The target was a putative transcriptional regulator from Desulfosporosinus, possibly a single domain of it. Its binding site combined helices carrying hydrophobic side chains with a neighbouring arginine-bearing loop.

Target sequence: MLCHNKTLGQQIAQTRKKRQLSQAQLAAITGMNPKFLSNIEAGHKARIRIYTLARLAAGLGVSIDELAGQL

Starting nanobody: QVQLVETGGGLVQAGGSLRLSCAASGRTFSTYAMAWFRQAPGTEREFVALILGDGVTNYADSVKGRFVISRDNDKNMAYLQMNSLKSEDTAIYYCGAVDIGYTVSVFTERSFDYWGQGTQVTVSS

This is the structural model for those sequences.
């Protein structure tokens, strides 16, 4: 799991896909704009709010350190 | 400025319970995410639990189902109820705080601006 260059957005997308959720489904679960989620996953937002990260972790059913922890 | 003080640590037998408290000073407590991290000798601080001002929680896999984080925004308190304690839960437990609007690219102990001094929890077998 020591892949270089995986962004926070790529980690979110990978976790979402493992849970077999579309971006629309995850956005609905978290009460988030689908375009905002799409921008996060695409790497257009290098940093996101702690609030947003905590809600994504909850919606994905994973711990926040697993979703966004350092390698 | 926020000052944090942990209490409630101690020695407990495996299978037992403890409740940690974190008293926060300062205004705007409800806009802070509160978290517990722990550190055993020779390791880095490890995430335990987080709670947002609106009550959304998240737990490390190692404590899920055994620990419950809570907060009382009127009293500026955060709590960690630790049940079914194991020897591997032995550590110094730290209360941390960060404004929920703070942005990160990675979630670690460095994501938090304020820390208490820590309280020792020792679980004997």
């Amino acid at each position: 799991m020591l892949c270089h260059n995986k962004t926070l957005g790529q980690q979110i997308a990978q976790t979402r896909k493992k849970r077999q959720l579309s971006q629309a489904q995850l956005a609905a679960i978290t009460g988030m704009n689908p375009k905002f989620l799409s921008n996060i996953e695409a790497g257009h937002k290098a940093r996101i709010r702690i609030y947003t990260l905590a809600r994504l972790a909850a919606g994905l059913g994973v711990s926040i350190d697993e979703l966004a922890g350092q390698l | 400025q926020v000052q944090l003080v942990e209490t409630g640590g101690g020695l407990v037998q495996a299978g037992g319970s403890l409740r940690l408290s974190c008293a926060a000073s300062g205004r705007t407590f409800s806009t802070y995410a509160m978290a517990w991290f722990r550190q055993a000798p020779g390791t880095e601080r490890e995430f335990v639990a987080l709670i947002l001002g609106d009550g959304v929680t998240n737990y490390a896999d190692s404590v899920k189902g055994r620990f419950v984080i809570s907060r009382d925004n009127d009293k500026n308190m955060a709590y960690l109820q630790m049940n079914s304690l194991k020897s591997e839960d032995t550590a110094i437990y730290y209360c941390g705080a960060v404004d929920i609007g703070y942005t990160v690219s990675v979630f670690t102990e460095r994501s938090f601006d304020y820390w208490g001094q820590g309280t020792q929890v020792t679980v004997s077998s």

All structures and binding effects described here were computed, and none was measured. Residues are numbered sequentially along each chain, without an antibody numbering scheme.

At the start, the binder's CDR3 loop ran along the target's Arg47 to Tyr51 and reached across to Ala68. CDR2 met the target's Tyr51, Ala54, Arg55 and Val62 to Ile64, while framework Phe47 lay against the target's Ile64 and Asp65. Each design introduced two swaps into the parent, the best binder so far.

The first design changed tyrosine 102 to tryptophan and valine 104 to alanine. These CDR3 residues made backbone hydrogen bonds to the target's Ile50 and Ile48, respectively, and Val104 also leaned on Ile50. The pair was predicted to be damaging. Both bonds survived and Trp102 reached Ile50, but Ala104 fell short of it, and binder Ile100 lost its backbone bond to the target's Tyr51. The added ring apparently did not make up for these losses.

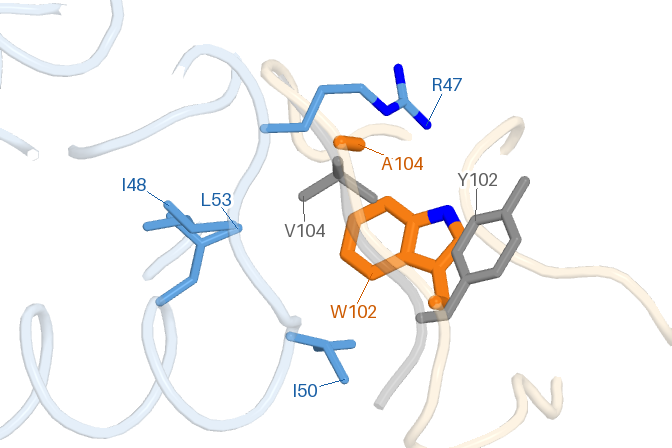
Valine 104 to alanine and tyrosine 102 to tryptophan near the target's Ile48 and Ile50, with old side chains gray, new ones orange and target residues blue. Each close-up shows one of several predicted models, with close polar atoms joined by dashes; the text counts only contacts that most of the models share.

Next came isoleucine 100 to threonine with phenylalanine 107 to valine, both in CDR3. Ile100 touched the target's Tyr51, while Phe107 nestled among the target's Ile50, Leu53, Ile64, Asp65 and Ala68. The modelled interaction got much weaker. Thr100 gained a backbone bond to Ile50, but Val107 kept only Ile64 and its backbone bond to Ala68. Valine was probably too small for this largely hydrophobic patch.

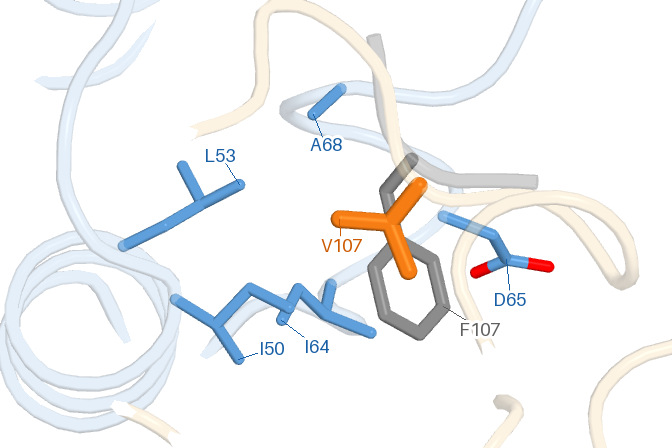
Phenylalanine 107 to valine among the target's Ile50, Leu53, Ile64, Asp65 and Ala68.

Leucine 52 to threonine was paired with threonine 108 to leucine. Leu52, in CDR2, rested on the target's Tyr51 and Ala54; Thr108, in CDR3, only grazed the target's Gln70. This design scored far below the parent. Leu108 reached the target's Ile64, but Thr52 lost Ala54, and binder residues 100, 102 and 103 lost backbone bonds. Either swap could have unseated CDR3.

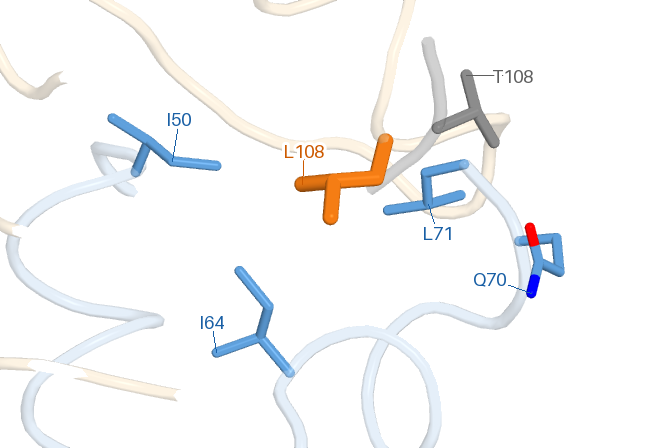
Threonine 108 to leucine near the target's Ile64 and Gln70.

Another design combined leucine 52 to serine, at the contact with the target's Tyr51 and Ala54, and glycine 101 to lysine, where CDR3 brushed the target's Arg49. It underperformed in silico. Ser52 hardly reached Tyr51, Lys101 added little, and binder residues 100 and 102 lost backbone bonds. Binder Val56 moved against Ala54, but perhaps could not replace leucine's nonpolar support.

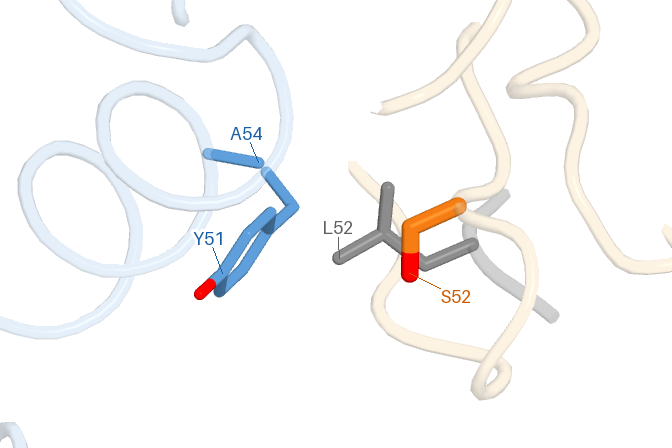
Leucine 52 to serine beside the target's Tyr51 and Ala54.

Aspartate 54 to glutamate altered the CDR2 residue that formed a salt bridge with the target's Arg55, and phenylalanine 107 to asparagine replaced the ring on the hydrophobic patch. Together they were predicted to be severely deleterious. The binder could not be placed reliably, so its new contacts were unknown. A small polar amide seemed the likelier cause, since glutamate preserved the charge.

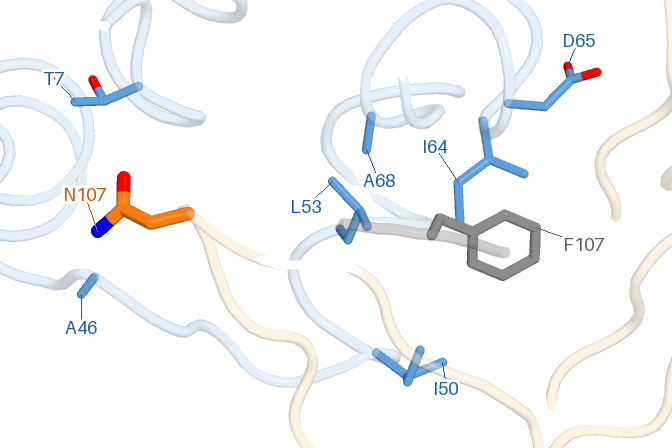
Phenylalanine 107 to asparagine, laid onto the earlier pose, near the target's Ile50, Leu53, Ile64 and Ala68.

Isoleucine 100 to leucine and glycine 101 to asparagine changed neighbours that touched the target's Tyr51 and skimmed its Arg49, respectively. The combination was predicted to be neutral, and the parent was retained. Leu100 reproduced the old contacts, while Asn101 lay against Arg49 and hydrogen-bonded to it. That bond may have merely replaced one to water.

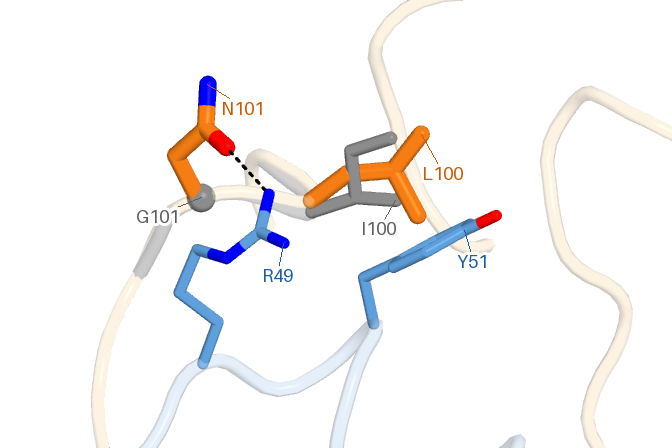
Isoleucine 100 to leucine and glycine 101 to asparagine beside the target's Arg49 and Tyr51.

Leucine 52 to methionine, over the target's Tyr51 and Ala54, accompanied threonine 103 to tryptophan. Thr103, in CDR3, lay along the target's Arg47 to Arg49, bonding to Arg47 through both backbone and side chain. The design scored below the parent. Met52 kept leucine's partners, but Trp103 lost the side-chain bond, binder Asp54 lost its salt bridge, and binder Ile100 no longer rested on Tyr51. The new shapes may have nudged both loops.

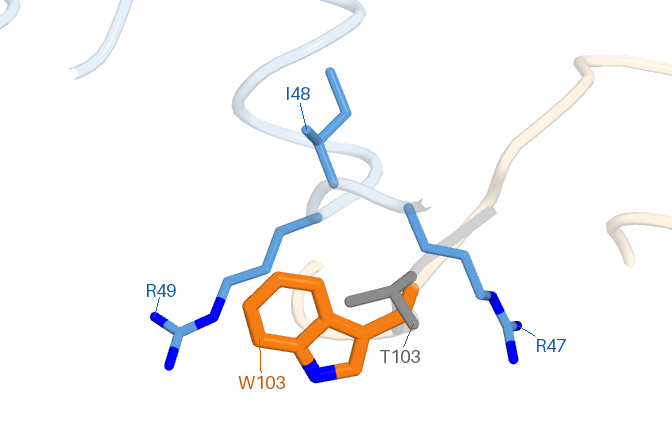
Threonine 103 to tryptophan along the target's Arg47, Ile48 and Arg49.

Asparagine 58 to lysine was tried with tyrosine 102 to tryptophan. Asn58, in CDR2, hydrogen-bonded to the target's backbone at Val62 and Ile64, as Tyr102 did at Ile50. The pair was predicted to be highly damaging. The binder docked differently, with Lys58 at the target's Leu71 and Trp102 along its Arg47 to Arg49. Trp102 had previously left the pose intact, which cast suspicion on the lost asparagine.

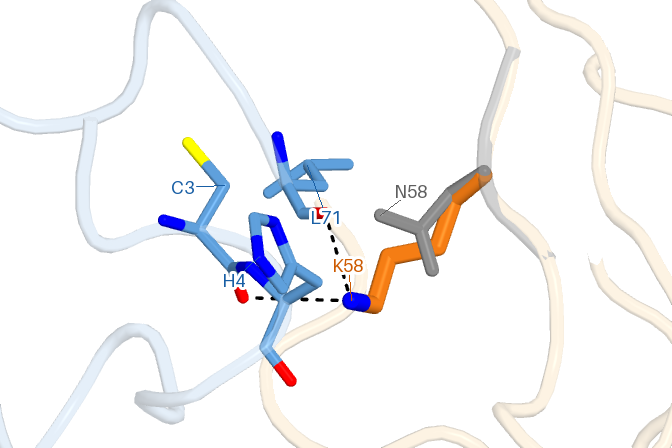
Asparagine 58 to lysine, with the old binder laid onto the new pose, near the target's Cys3, His4 and Leu71.

The following design carried threonine 103 to glutamate and valine 106 to serine. Thr103 lined the target's arginine loop, and Val106, also in CDR3, touched the target's Gly69 and Gln70. It outperformed the parent in silico and replaced it. Glu103 kept the backbone bond and the contacts along the loop, though not the side-chain bond, while Ser106 met the target's Leu71. Negative charge near the arginines may have helped, but no salt bridge appeared and neither swap was tested alone.

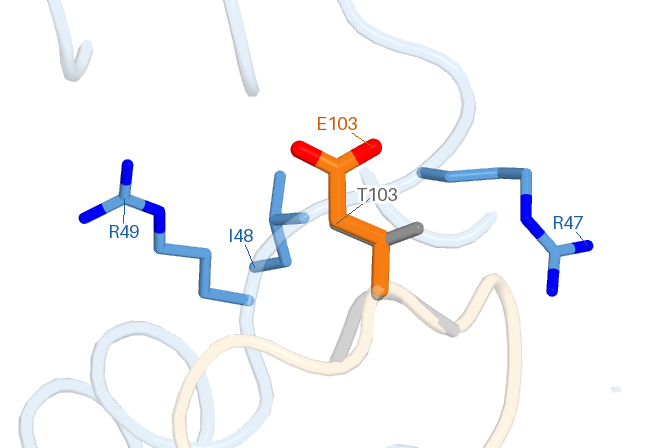
Threonine 103 to glutamate along the target's Arg47, Ile48 and Arg49.

On this new parent, serine 106 to tyrosine and phenylalanine 107 to leucine changed the residues touching the target's Leu71 and hydrophobic patch. The modelled interaction weakened sharply. Tyr106 shifted to the target's Ala68, while Leu107 kept Ile50 and Ile64 but lost Asp65 and Ala68, backbone bond included. Binder Phe47 also left Ile64 and Asp65, suggesting that the whole cluster had loosened.

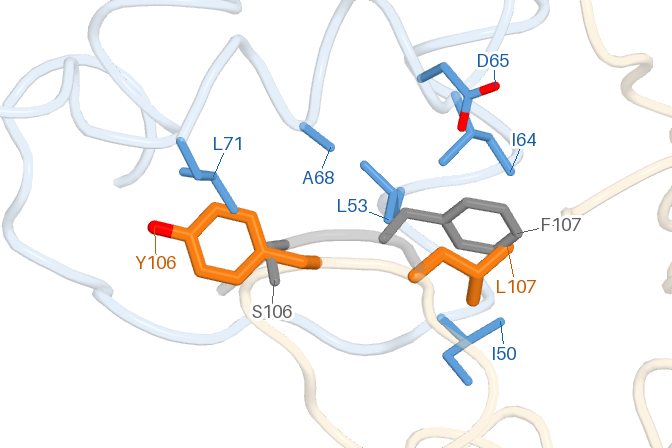
Phenylalanine 107 to leucine and serine 106 to tyrosine near the target's Ile50, Ile64, Ala68 and Leu71.

Glutamate 103 to tyrosine, along the target's arginine loop, was joined by glutamate 109 to tyrosine, at a CDR3 position with no lasting contact. The swaps were predicted to be tolerated, without displacing the parent. Tyr103 kept the old contacts and added a hydrogen bond to the target's Arg49, Tyr109 remained unengaged, and binder Phe107 lost the target's Ile50. Position 103 evidently did not require an acid.

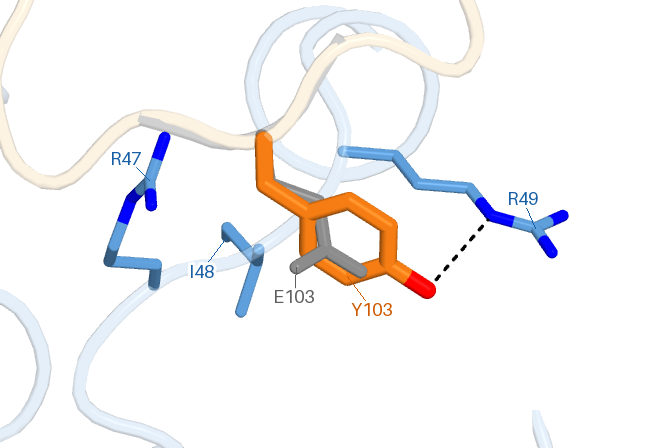
Glutamate 103 to tyrosine along the target's Arg47, Ile48 and Arg49.

Then came isoleucine 100 to glutamate and glycine 101 to aspartate. Ile100 lay against the target's Tyr51 and bonded to its backbone; Gly101 scarcely met the target's Arg49. The pair was predicted to be beneficial and was carried forward as the parent. Glu100 kept Tyr51 and added a backbone bond to the target's Ile50, while Asp101 formed a salt bridge with Arg49. Acids plausibly complemented this basic edge, although the credit could not be divided.

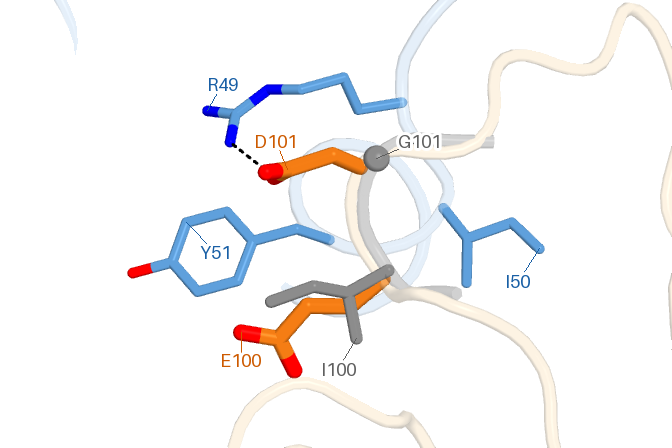
Isoleucine 100 to glutamate and glycine 101 to aspartate beside the target's Arg49, Ile50 and Tyr51.

Valine 98 to tryptophan enlarged a CDR3 residue touching the target's Ile50, while glutamate 103 to tyrosine revisited the contact with the target's Arg47 to Arg49. The design underperformed badly in silico. Both new residues kept their predecessors' partners, so the contacts did not explain it. Because Tyr103 had been tolerated in an earlier parent, crowding by Trp98 was the more plausible cause.

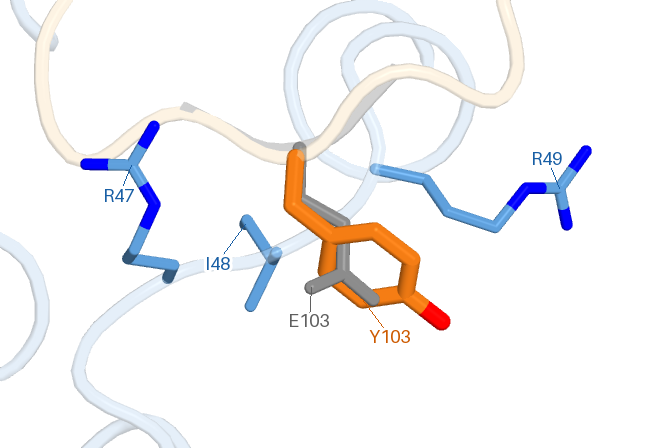
Glutamate 103 to tyrosine beside the target's Arg47, Ile48 and Arg49.

Asparagine 58 to aspartate was combined with glutamate 100 to leucine. The old residues bonded to the target's backbone, Asn58 at Val62 and Ile64, and Glu100 at Ile50 and Tyr51. The result scored far below the parent. Asp58 lost the Val62 bond and sat near the target's like-charged Asp65, while Leu100 lost its backbone bonds. Leucine had been tolerated there earlier, so removing asparagine's hydrogen-bond donor probably contributed.

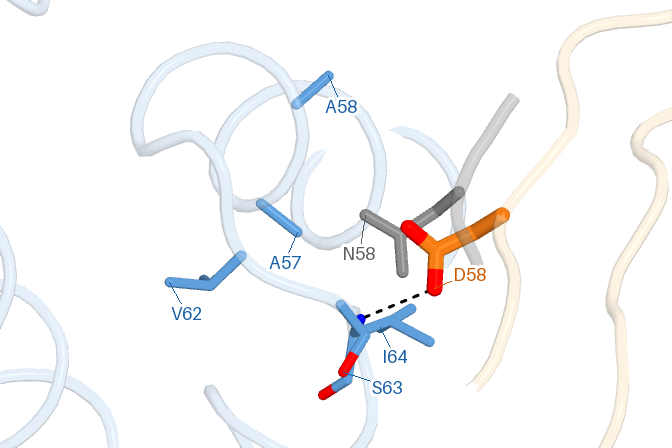
Asparagine 58 to aspartate beside the target's Val62, Ser63 and Ile64.

Tyrosine 59 to alanine trimmed a CDR2 residue that grazed the target's Ser63, and aspartate 101 to lysine reversed the charge paired with the target's Arg49. The predicted effect was neutral, so the parent stayed. Ala59 still grazed Ser63, and Lys101 touched Arg49 without a salt bridge. That bridge therefore seemed dispensable, unless the alanine offset its loss.

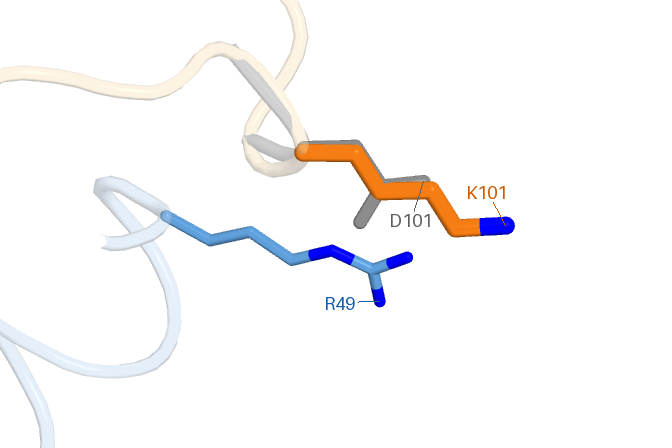
Aspartate 101 to lysine beside the target's Arg49.

Leucine 50 to isoleucine, at a CDR2 position just reaching the target's Ala54, came with phenylalanine 107 to leucine, whose ring now lay against the target's Ile64 and Ala68. The modelled interaction became far weaker. The binder's new isoleucine made only glancing contacts. Leu107 touched the target's Ile50 and Ile64 and kept the backbone bond to Ala68, but no longer rested against it. Hydrophobicity without the broad ring seemed insufficient.

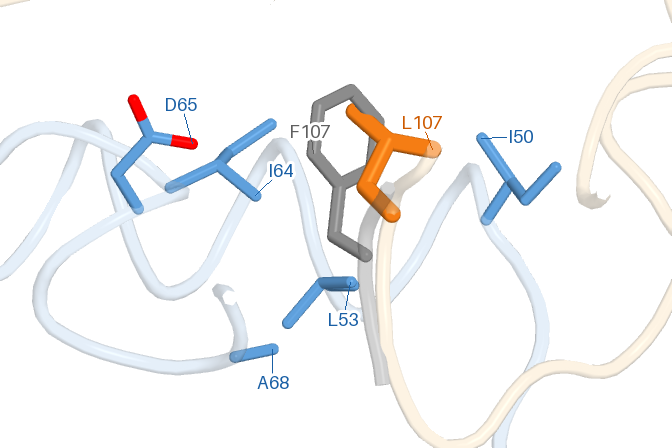
Phenylalanine 107 to leucine among the target's Ile50, Leu53, Ile64, Asp65 and Ala68.

Tyrosine 59 to tryptophan and tyrosine 102 to proline replaced a residue skimming the target's Ser63 and another bonded to the backbone of the target's Ile50. They were predicted to be strongly deleterious. Trp59 remained peripheral, and Pro102 lost the bond, although binder Glu103 gained a salt bridge to the target's Lys45. Proline lacks a backbone NH and restricts the chain, which probably disrupted the pairing.

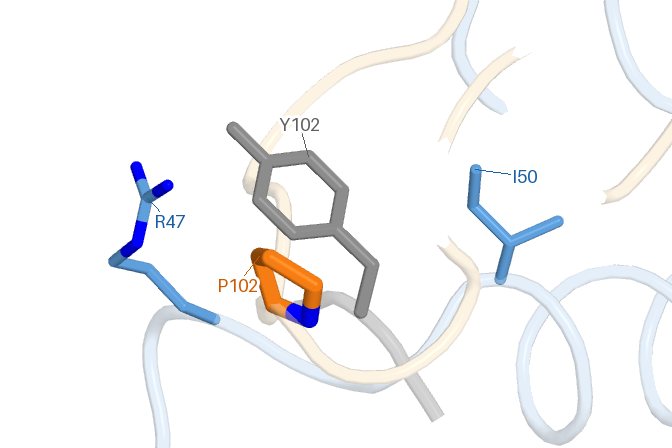
Tyrosine 102 to proline near the target's Arg47 and Ile50.

Aspartate 101 to tryptophan, at the salt bridge with the target's Arg49, was tested with phenylalanine 107 to lysine, at the contact with the target's Ile64 and Ala68. The design scored far below the parent. The pose shifted, leaving Trp101 along the target's Arg47 to Arg49 and Lys107 without a stable partner. A charged side chain was probably ill-suited to the hydrophobic patch.

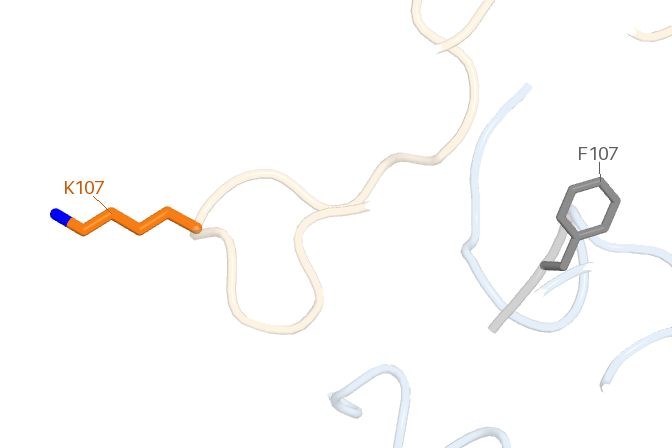
Phenylalanine 107 to lysine, with the old binder laid onto the new pose and no target residue close enough to draw.

Aspartate 54 to arginine reversed the charge paired with the target's Arg55, while serine 111 to valine altered a CDR3 residue just brushing the target's Ile50. The pair was predicted to be tolerated, and the parent was kept. Arg54 made no persistent contact, and Val111 still only brushed Ile50. This salt bridge, too, appeared to contribute little.

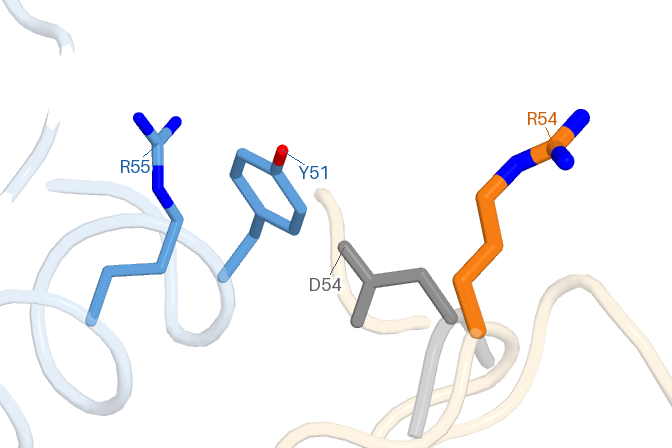
Aspartate 54 to arginine near the target's Tyr51 and Arg55.

The best design overall carried threonine 103 to glutamate, valine 106 to serine, isoleucine 100 to glutamate and glycine 101 to aspartate. It far outperformed the starting nanobody in silico, and its interface was predicted with confidence.

Final sequence: QVQLVETGGGLVQAGGSLRLSCAASGRTFSTYAMAWFRQAPGTEREFVALILGDGVTNYADSVKGRFVISRDNDKNMAYLQMNSLKSEDTAIYYCGAVDEDYEVSSFTERSFDYWGQGTQVTVSS

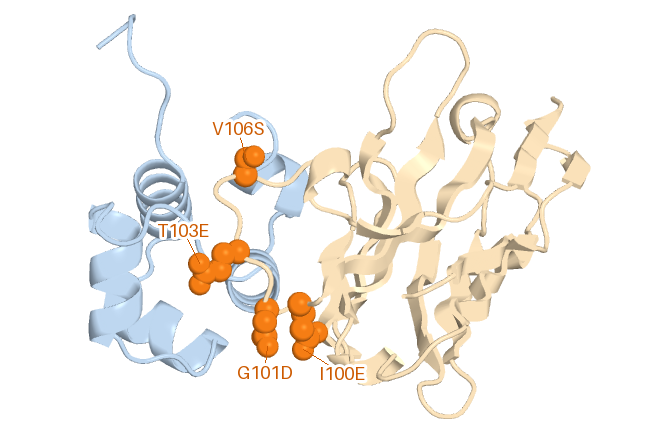
The final complex, with the target pale blue, the binder pale orange and side chains that differ from the start as orange spheres.

Although the swaps always came in pairs, the predictions favored a consistent kind of binder. Its CDR3 backbone, from residues 100 to 104, paired with the target's Arg47 to Tyr51. Phenylalanine at 107 lay against the target's Ile64 and Ala68, leucine at 52 covered Tyr51 and Ala54, and asparagine at 58 bonded to the backbone of Val62 and Ile64. Every design that replaced one of these three binder residues was predicted to be weaker. Valines at 98 and 104 supplied modest hydrophobic bulk against the target's Ile50.

The predictions also favored acids at binder positions 100, 101 and 103, together with serine at 106, though charge at 54, 101 and 103 appeared negotiable. They argued against proline at 102, tryptophan at 98, a charge at 58, and smaller or polar replacements for Phe107 and Leu52.